# Shaping a nanobody against a bacterial DNA methyltransferase

The target is a bacterial methylated-DNA--[protein]-cysteine S-methyltransferase: MDSNKPFNQQCYDLLRQIPKGKVVTYADIAHRLGGKAYQAVGNAMANNPDVIIVPCHRVVNSNGAIGKYALGTEKKITLLQEEGVELDTDKGKVLNLDKQRHTFL

The starting nanobody, numbered sequentially rather than by an antibody scheme: QWQLVESGGGLVQAGGSLRLSCTASGFTIRNLYPGWYRQTAGNEREWVAFISPTGLTLYADSVKGRFTISRDNAKNTVYLQMNSLKPEDTAVYYCAAVDHIEGHVSWGQGTPVTVSS

Co-folded model of the target and the binder:
Amino acid sequence: MDSNKPFNQQCYDLLRQIPKGKVVTYADIAHRLGGKAYQAVGNAMANNPDVIIVPCHRVVNSNGAIGKYALGTEKKITLLQEEGVELDTDKGKVLNLDKQRHTFL
Amino acid sequence: QWQLVESGGGLVQAGGSLRLSCTASGFTIRNLYPGWYRQTAGNEREWVAFISPTGLTLYADSVKGRFTISRDNAKNTVYLQMNSLKPEDTAVYYCAAVDHIEGHVSWGQGTPVTVSS
């Protein structure tokens, strides 16, 4: 039963599946967990104790905007670019979001 | 068998320095994203530092300017140079890396660091 695993850990397990060079949205995570707990997903990202290894930098807004990151938006952009994600750095958005989007199974 | 082994921990007075090492065996760290984390008793693990394959380095605000992460791909090793140590830096320090293909996280056993005032 899902109640035996903390919500944040469920988020982090999903994040570990996202390959470098791909992104997901906060909504993708919430929907994959069977709900619409968008704020709880956002809180899980902000409280991630294992940044980088648990790749919360690969989570972006549904409109493609990079969004906040525990280490700051500039570092998030740099990490995504190093991983091969195509960005519009002037607007802080992922280019062609659906092309670069990971789909949870 | 894939392993990460930390070394270099110990007891040091405030203001002192230590250099931690993390050597991988059974796999290579060249294209991975190794980092350092630390944990005090009763608390969640805290990220400390990260280094990318291209040499991008990132640090937690609490250690920025005092700690330097580096890597030697030929020795399959990541280092953490810790300067100007404070009692707040007392923790068990862990090395970790992620396998992006399988999603596996490899953790070392940890090396304790104690900073006395």

All structures and binding outcomes described here are computed predictions, and none has been measured.

## CDR3 and CDR2 at the target surface

The first design makes the change H100→L in the binder's CDR3 and scores about level with the starting design, which stays the best so far. Histidine lies against target R58 and hydrogen-bonds to it. Leucine has no polar side-chain atoms and settles on target I52 instead. The binder also shifts, losing the salt bridge from its R45 to target D50 while its T57 backbone gains a hydrogen bond to target K75. These and other gains and losses may roughly cancel.

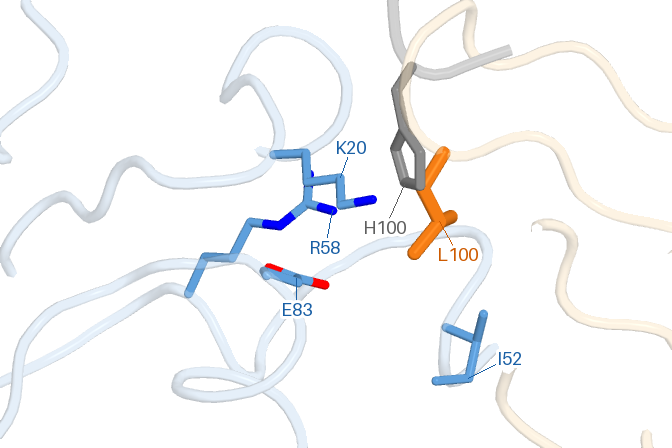
H100→L near target I52 and R58, with the old side chain in gray, the new one in orange and target residues in blue. Dashes in these pictures mark polar contacts in a single prediction; some don't hold up in repeat predictions, and the text doesn't count them.

With L58→R in CDR2, the nanobody is expected to be a much weaker binder. Leucine rests against K75 and L79 on a target helix, whereas the arginine design has no reliable placement on the target. A likely reason is that arginine gives up a compact hydrophobic contact and brings a positive charge close to that lysine.

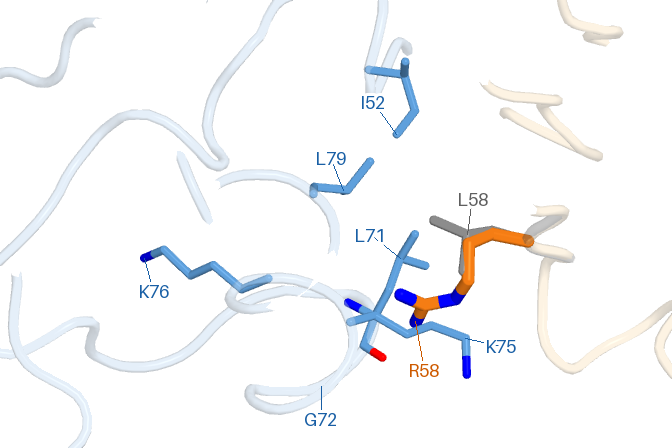
L58→R laid onto the earlier design's pose, among target I52, L71, K75 and L79.

S52→D, also in CDR2, scores below the starting design. The serine touches target E82 and hydrogen-bonds to it, but with aspartate the binding geometry becomes uncertain. A hydroxyl can donate a hydrogen bond to glutamate, while a second carboxylate would probably repel it.

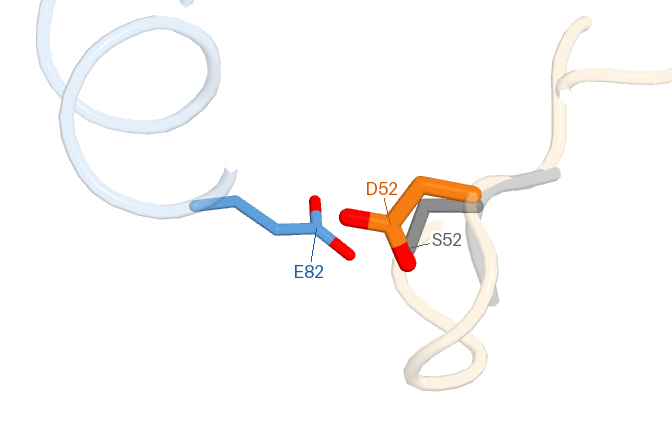
S52→D laid onto the earlier design's pose, beside target E82.

Back at binder position 58, L58→Q is far inferior by the score. The model no longer settles on a pose, so nothing can be seen to replace leucine's contacts with target K75 and L79. Because glutamine is neutral, charge alone cannot explain both results here, and the loss of a well-fitting nonpolar side chain is the likelier common cause.

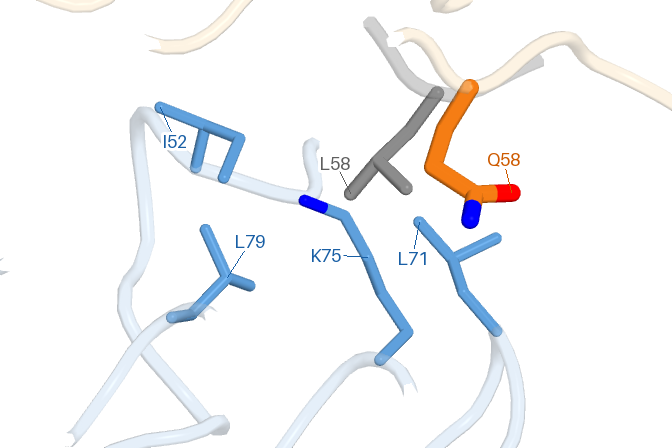
L58→Q with target I52, L71, K75 and L79.

The CDR3 change V98→Y leaves the score essentially unchanged, and the starting design is kept. Valine sits on I53 in a hydrophobic target loop, while tyrosine gives up that contact and only grazes target R16. Binder F50 picks up a contact with target I53, which may compensate, although the bonds around target D50 also rearrange.

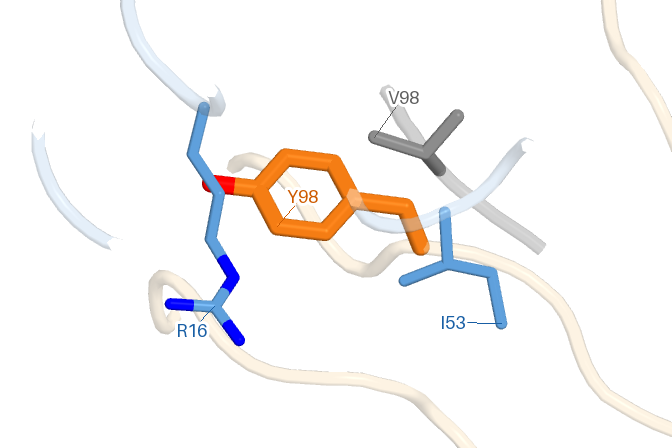
V98→Y with target R16 and I53.

## The helix-facing side of CDR2 and the tip of CDR3

T54→K in CDR2 scores far above the starting design and becomes the best design so far. Threonine hydrogen-bonds to target E82; lysine bonds to it through the backbone and also lies against it. A long, positively charged side chain plausibly suits this acidic spot, though no salt bridge is modelled.

Other contacts move too. Binder F50 trades target L79 for V51 and I53, binder Y37 switches its hydrogen bond from the backbone of target V51 to target D50, and binder R45 loses its salt bridge. Part of the gain may come from this resettling. The designs that follow are built on K54.

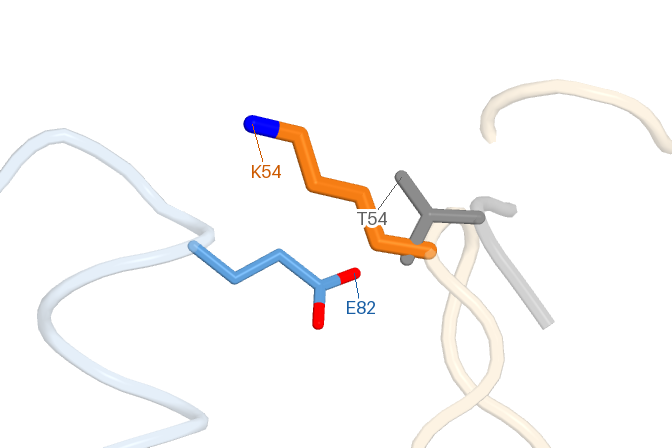
T54→K beside target E82.

Adding I101→D in CDR3 gives a design that scores far below the best so far. Isoleucine has no lasting contact with the target, and aspartate only brushes target P19 and K20. Binder Y33 gains a contact with target K20, but Y37 and R45 revert to their earlier bonds, and F50 lets go of target V51 and I53. The local contacts explain little, so the cost may lie in undoing much of the arrangement that came with K54.

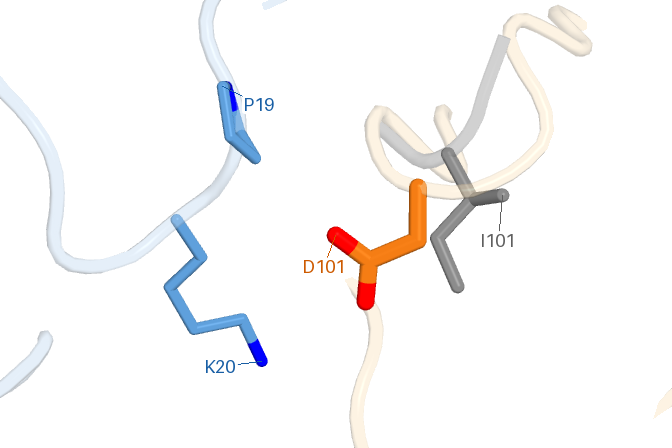
I101→D near target P19 and K20.

S52→Y in CDR2 is expected to make a far weaker binder. Serine's hydrogen bond to target E82 belongs to a well-defined complex, and no such complex emerges with tyrosine. Both residues have a hydroxyl, but tyrosine holds it at the end of a large ring. Together with the aspartate result, this suggests that the position needs a small hydrogen-bond donor.

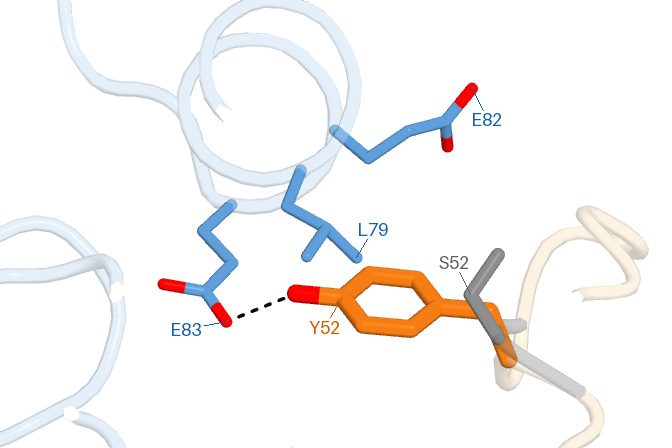
S52→Y with target L79, E82 and E83.

Further along CDR2, T57→N is inferior by the score. The backbone of T57 hydrogen-bonds to target K75, whereas asparagine makes only glancing contact with that residue. A side-chain change can disturb a main-chain bond: threonine's branched side chain favors an extended backbone and may help hold this one in position.

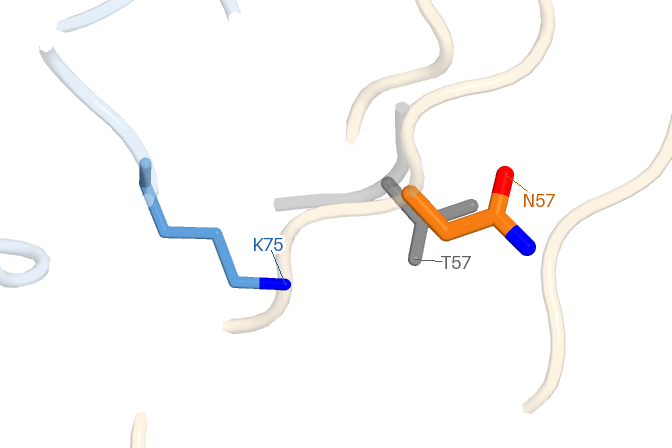
T57→N beside target K75.

The neighboring change L56→Q scores far below the best design so far. Leucine lies across K75, T78 and L79 of the target helix, and the glutamine design cannot be placed with confidence. Even lysine and threonine offer nonpolar carbon surfaces, so this patch probably suits leucine better than an amide in need of hydrogen-bond partners.

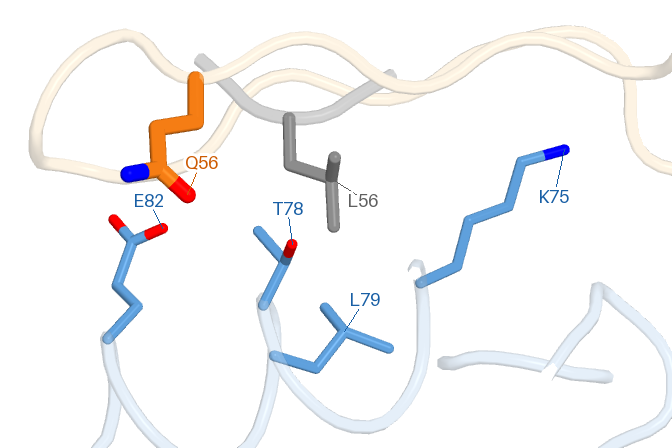
L56→Q with target K75, T78, L79 and E82.

An aromatic residue in CDR2, L58→Y, is expected to give a much weaker binder. In the best design so far, leucine nestles among target I52, L71 and K75, while tyrosine leaves the pose unresolved. Its rigid ring and hydroxyl may not fit that space. With arginine, glutamine and tyrosine all far behind, the site appears to select for both leucine's shape and its nonpolar character.

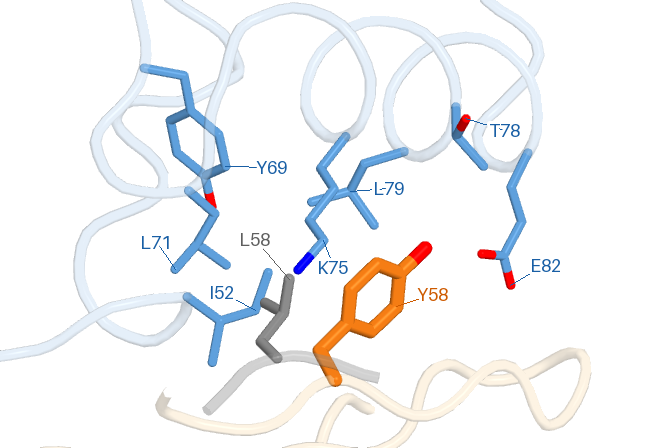
L58→Y surrounded by target residues including I52, L71, K75 and L79.

## CDR3 along the target loop

V98→L adds a single carbon to CDR3, and the design is far inferior by the score. Both side chains contact target I52 and I53, so the contacts do not explain the drop. Size alone is also an incomplete answer, since the larger tyrosine makes little difference in the starting design, where it leaves target I53. Valine may simply fit better among side chains that stay on this loop.

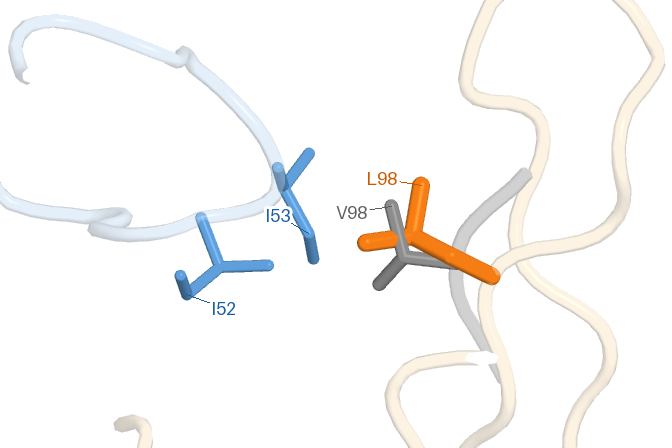
V98→L against target I52 and I53.

The design carrying H100→R scores below the best so far. Here histidine touches target I52 and R58, hydrogen-bonding to the backbone of the first and also to the second. Arginine instead lies against target K20, putting two positive charges close together. Meanwhile binder Y33 and L58 lose contact with target I52, and binder Y37 and W47 gain it. The lost bonds and the repulsion are plausible causes of the decline.

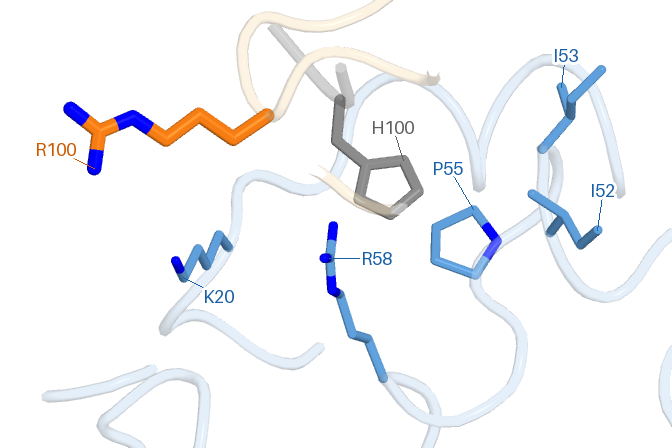
H100→R with target K20, I52, I53 and R58.

With G103→Q in CDR3, the nanobody is expected to be a stronger binder, and this becomes the best design so far. Glycine skims target R16, and glutamine reaches lightly to both R16 and Q17, while binder L56 loses its contact with target K75. Such faint contacts hardly account for the gain. One possibility is that replacing flexible glycine steadies the loop. Q103 is carried forward with K54.

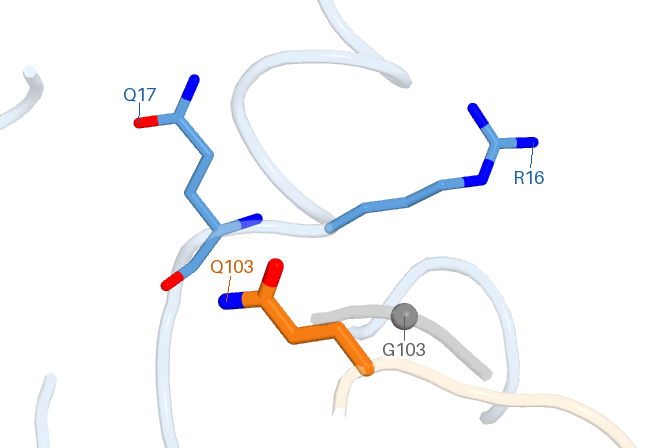
G103→Q near target R16 and Q17.

## The rim of the interface

At the end of CDR2, Y59→P scores about the same as the best design so far and is not kept. Tyrosine only just reaches target L71, and proline is similarly marginal against target L71 and K75, while binder L58 gains a contact with target L79. That so different a residue is tolerated suggests the tyrosine ring contributes little to this interface.

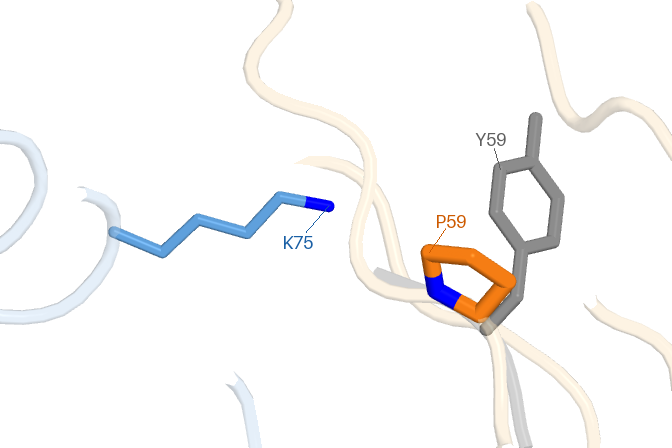
Y59→P near target K75.

The CDR3 change I101→D, now made alongside K54 and Q103, is superior by the score and is kept in the new best design so far. Isoleucine again has no stable target contact. Aspartate lightly touches target K20, whose positive charge may attract it, and binder Y33 again gains a contact with that lysine.

This time binder Y37 and F50 keep their contacts. The two aspartate designs differ only at position 103, so glutamine there seems to let the loop accept the charge without unsettling the rest. The effect of a change can reverse when a nearby residue differs.

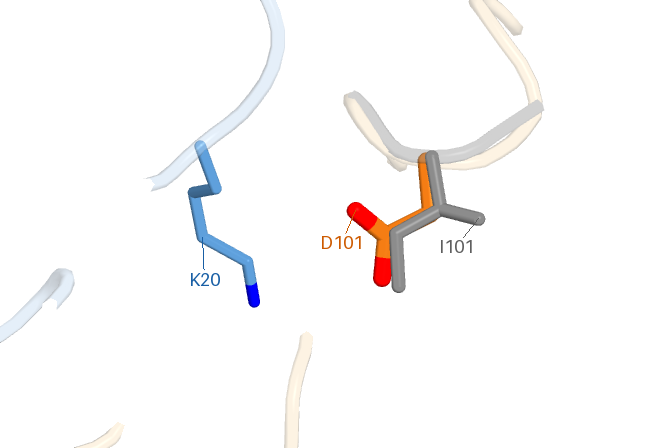
I101→D beside target K20.

## The hydrophobic loop and target E82

F50→G in CDR2 scores below the best design so far. The phenyl ring covers target V51, I52 and I53, whereas glycine keeps no steady contact, and binder H100 also stops resting on target I52. Removing the ring probably leaves a gap over this nonpolar surface.

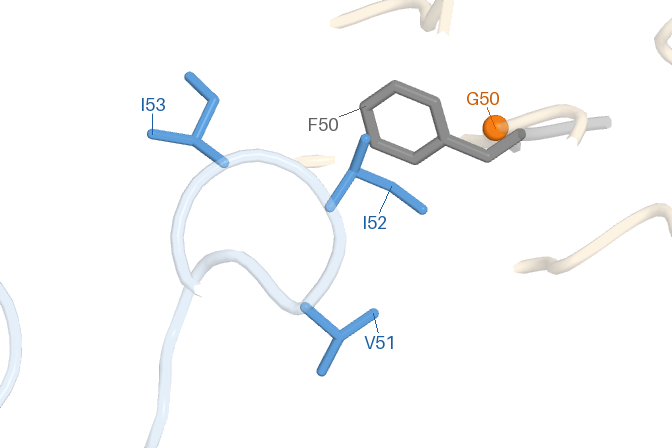
F50→G with target V51, I52 and I53.

In CDR3, V98→W is expected to yield a far weaker binder. Tryptophan touches target I52 and I53 just as valine does, so the contacts again leave the result unexplained. As with leucine, a larger side chain that remains on the loop may crowd it.

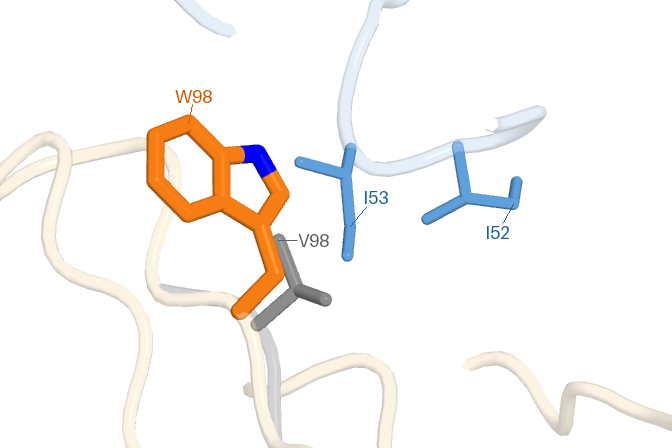
V98→W against target I52 and I53.

Returning to CDR2, K54→Y is inferior by the score. Tyrosine still lies against target E82, but the backbone hydrogen bond is gone, as is the positive charge. Lysine outperforms both threonine and tyrosine here, perhaps because it alone combines bonding, close contact and complementary charge.

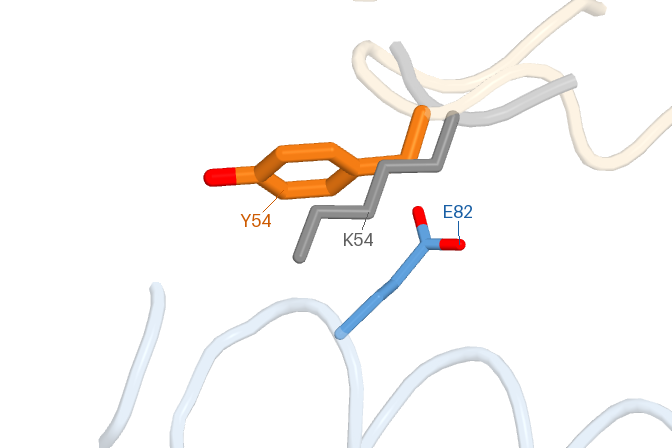
K54→Y beside target E82.

## The interface as a whole

The best design overall carries T54→K + I101→D + G103→Q. It scores far above the starting design, and its interface is predicted with confidence.

Its sequence: QWQLVESGGGLVQAGGSLRLSCTASGFTIRNLYPGWYRQTAGNEREWVAFISPKGLTLYADSVKGRFTISRDNAKNTVYLQMNSLKPEDTAVYYCAAVDHDEQHVSWGQGTPVTVSS

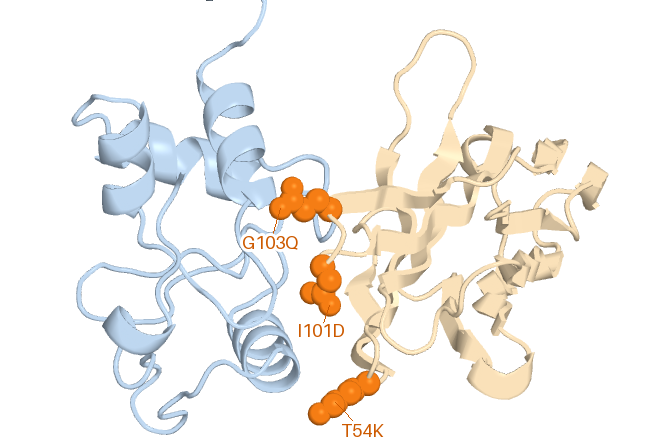
The final complex, with the target in pale blue, the binder in pale orange and the side chains of T54→K + I101→D + G103→Q as orange spheres.

The predictions favor a binder that covers the target's V51, I52 and I53 loop with aromatic and nonpolar side chains. Binder Y33, Y37, W47, F50, V98, V105 and W107 share this work, and those tested point to a ring at position 50 and a compact valine at 98. Leucines at binder positions 56 and 58 extend the nonpolar contact to target L71 and the helix bearing K75, T78 and L79.

Around that core, the favored polar residues are a small hydrogen-bond donor at binder position 52 and lysine at 54, both facing target E82, along with threonine at 57 for its backbone bond to target K75. Histidine at binder position 100 bonds to target I52 and R58, although leucine does about as well in the starting design. At the rim, the predictions favor glutamine at 103, and aspartate at 101 only when that glutamine is present.

The changes to avoid are polar replacements for either leucine, an acidic or bulky residue at 52, tyrosine at 54, asparagine at 57, loss of the ring at 50, leucine or tryptophan at 98, and a positive charge at 100 beside target K20.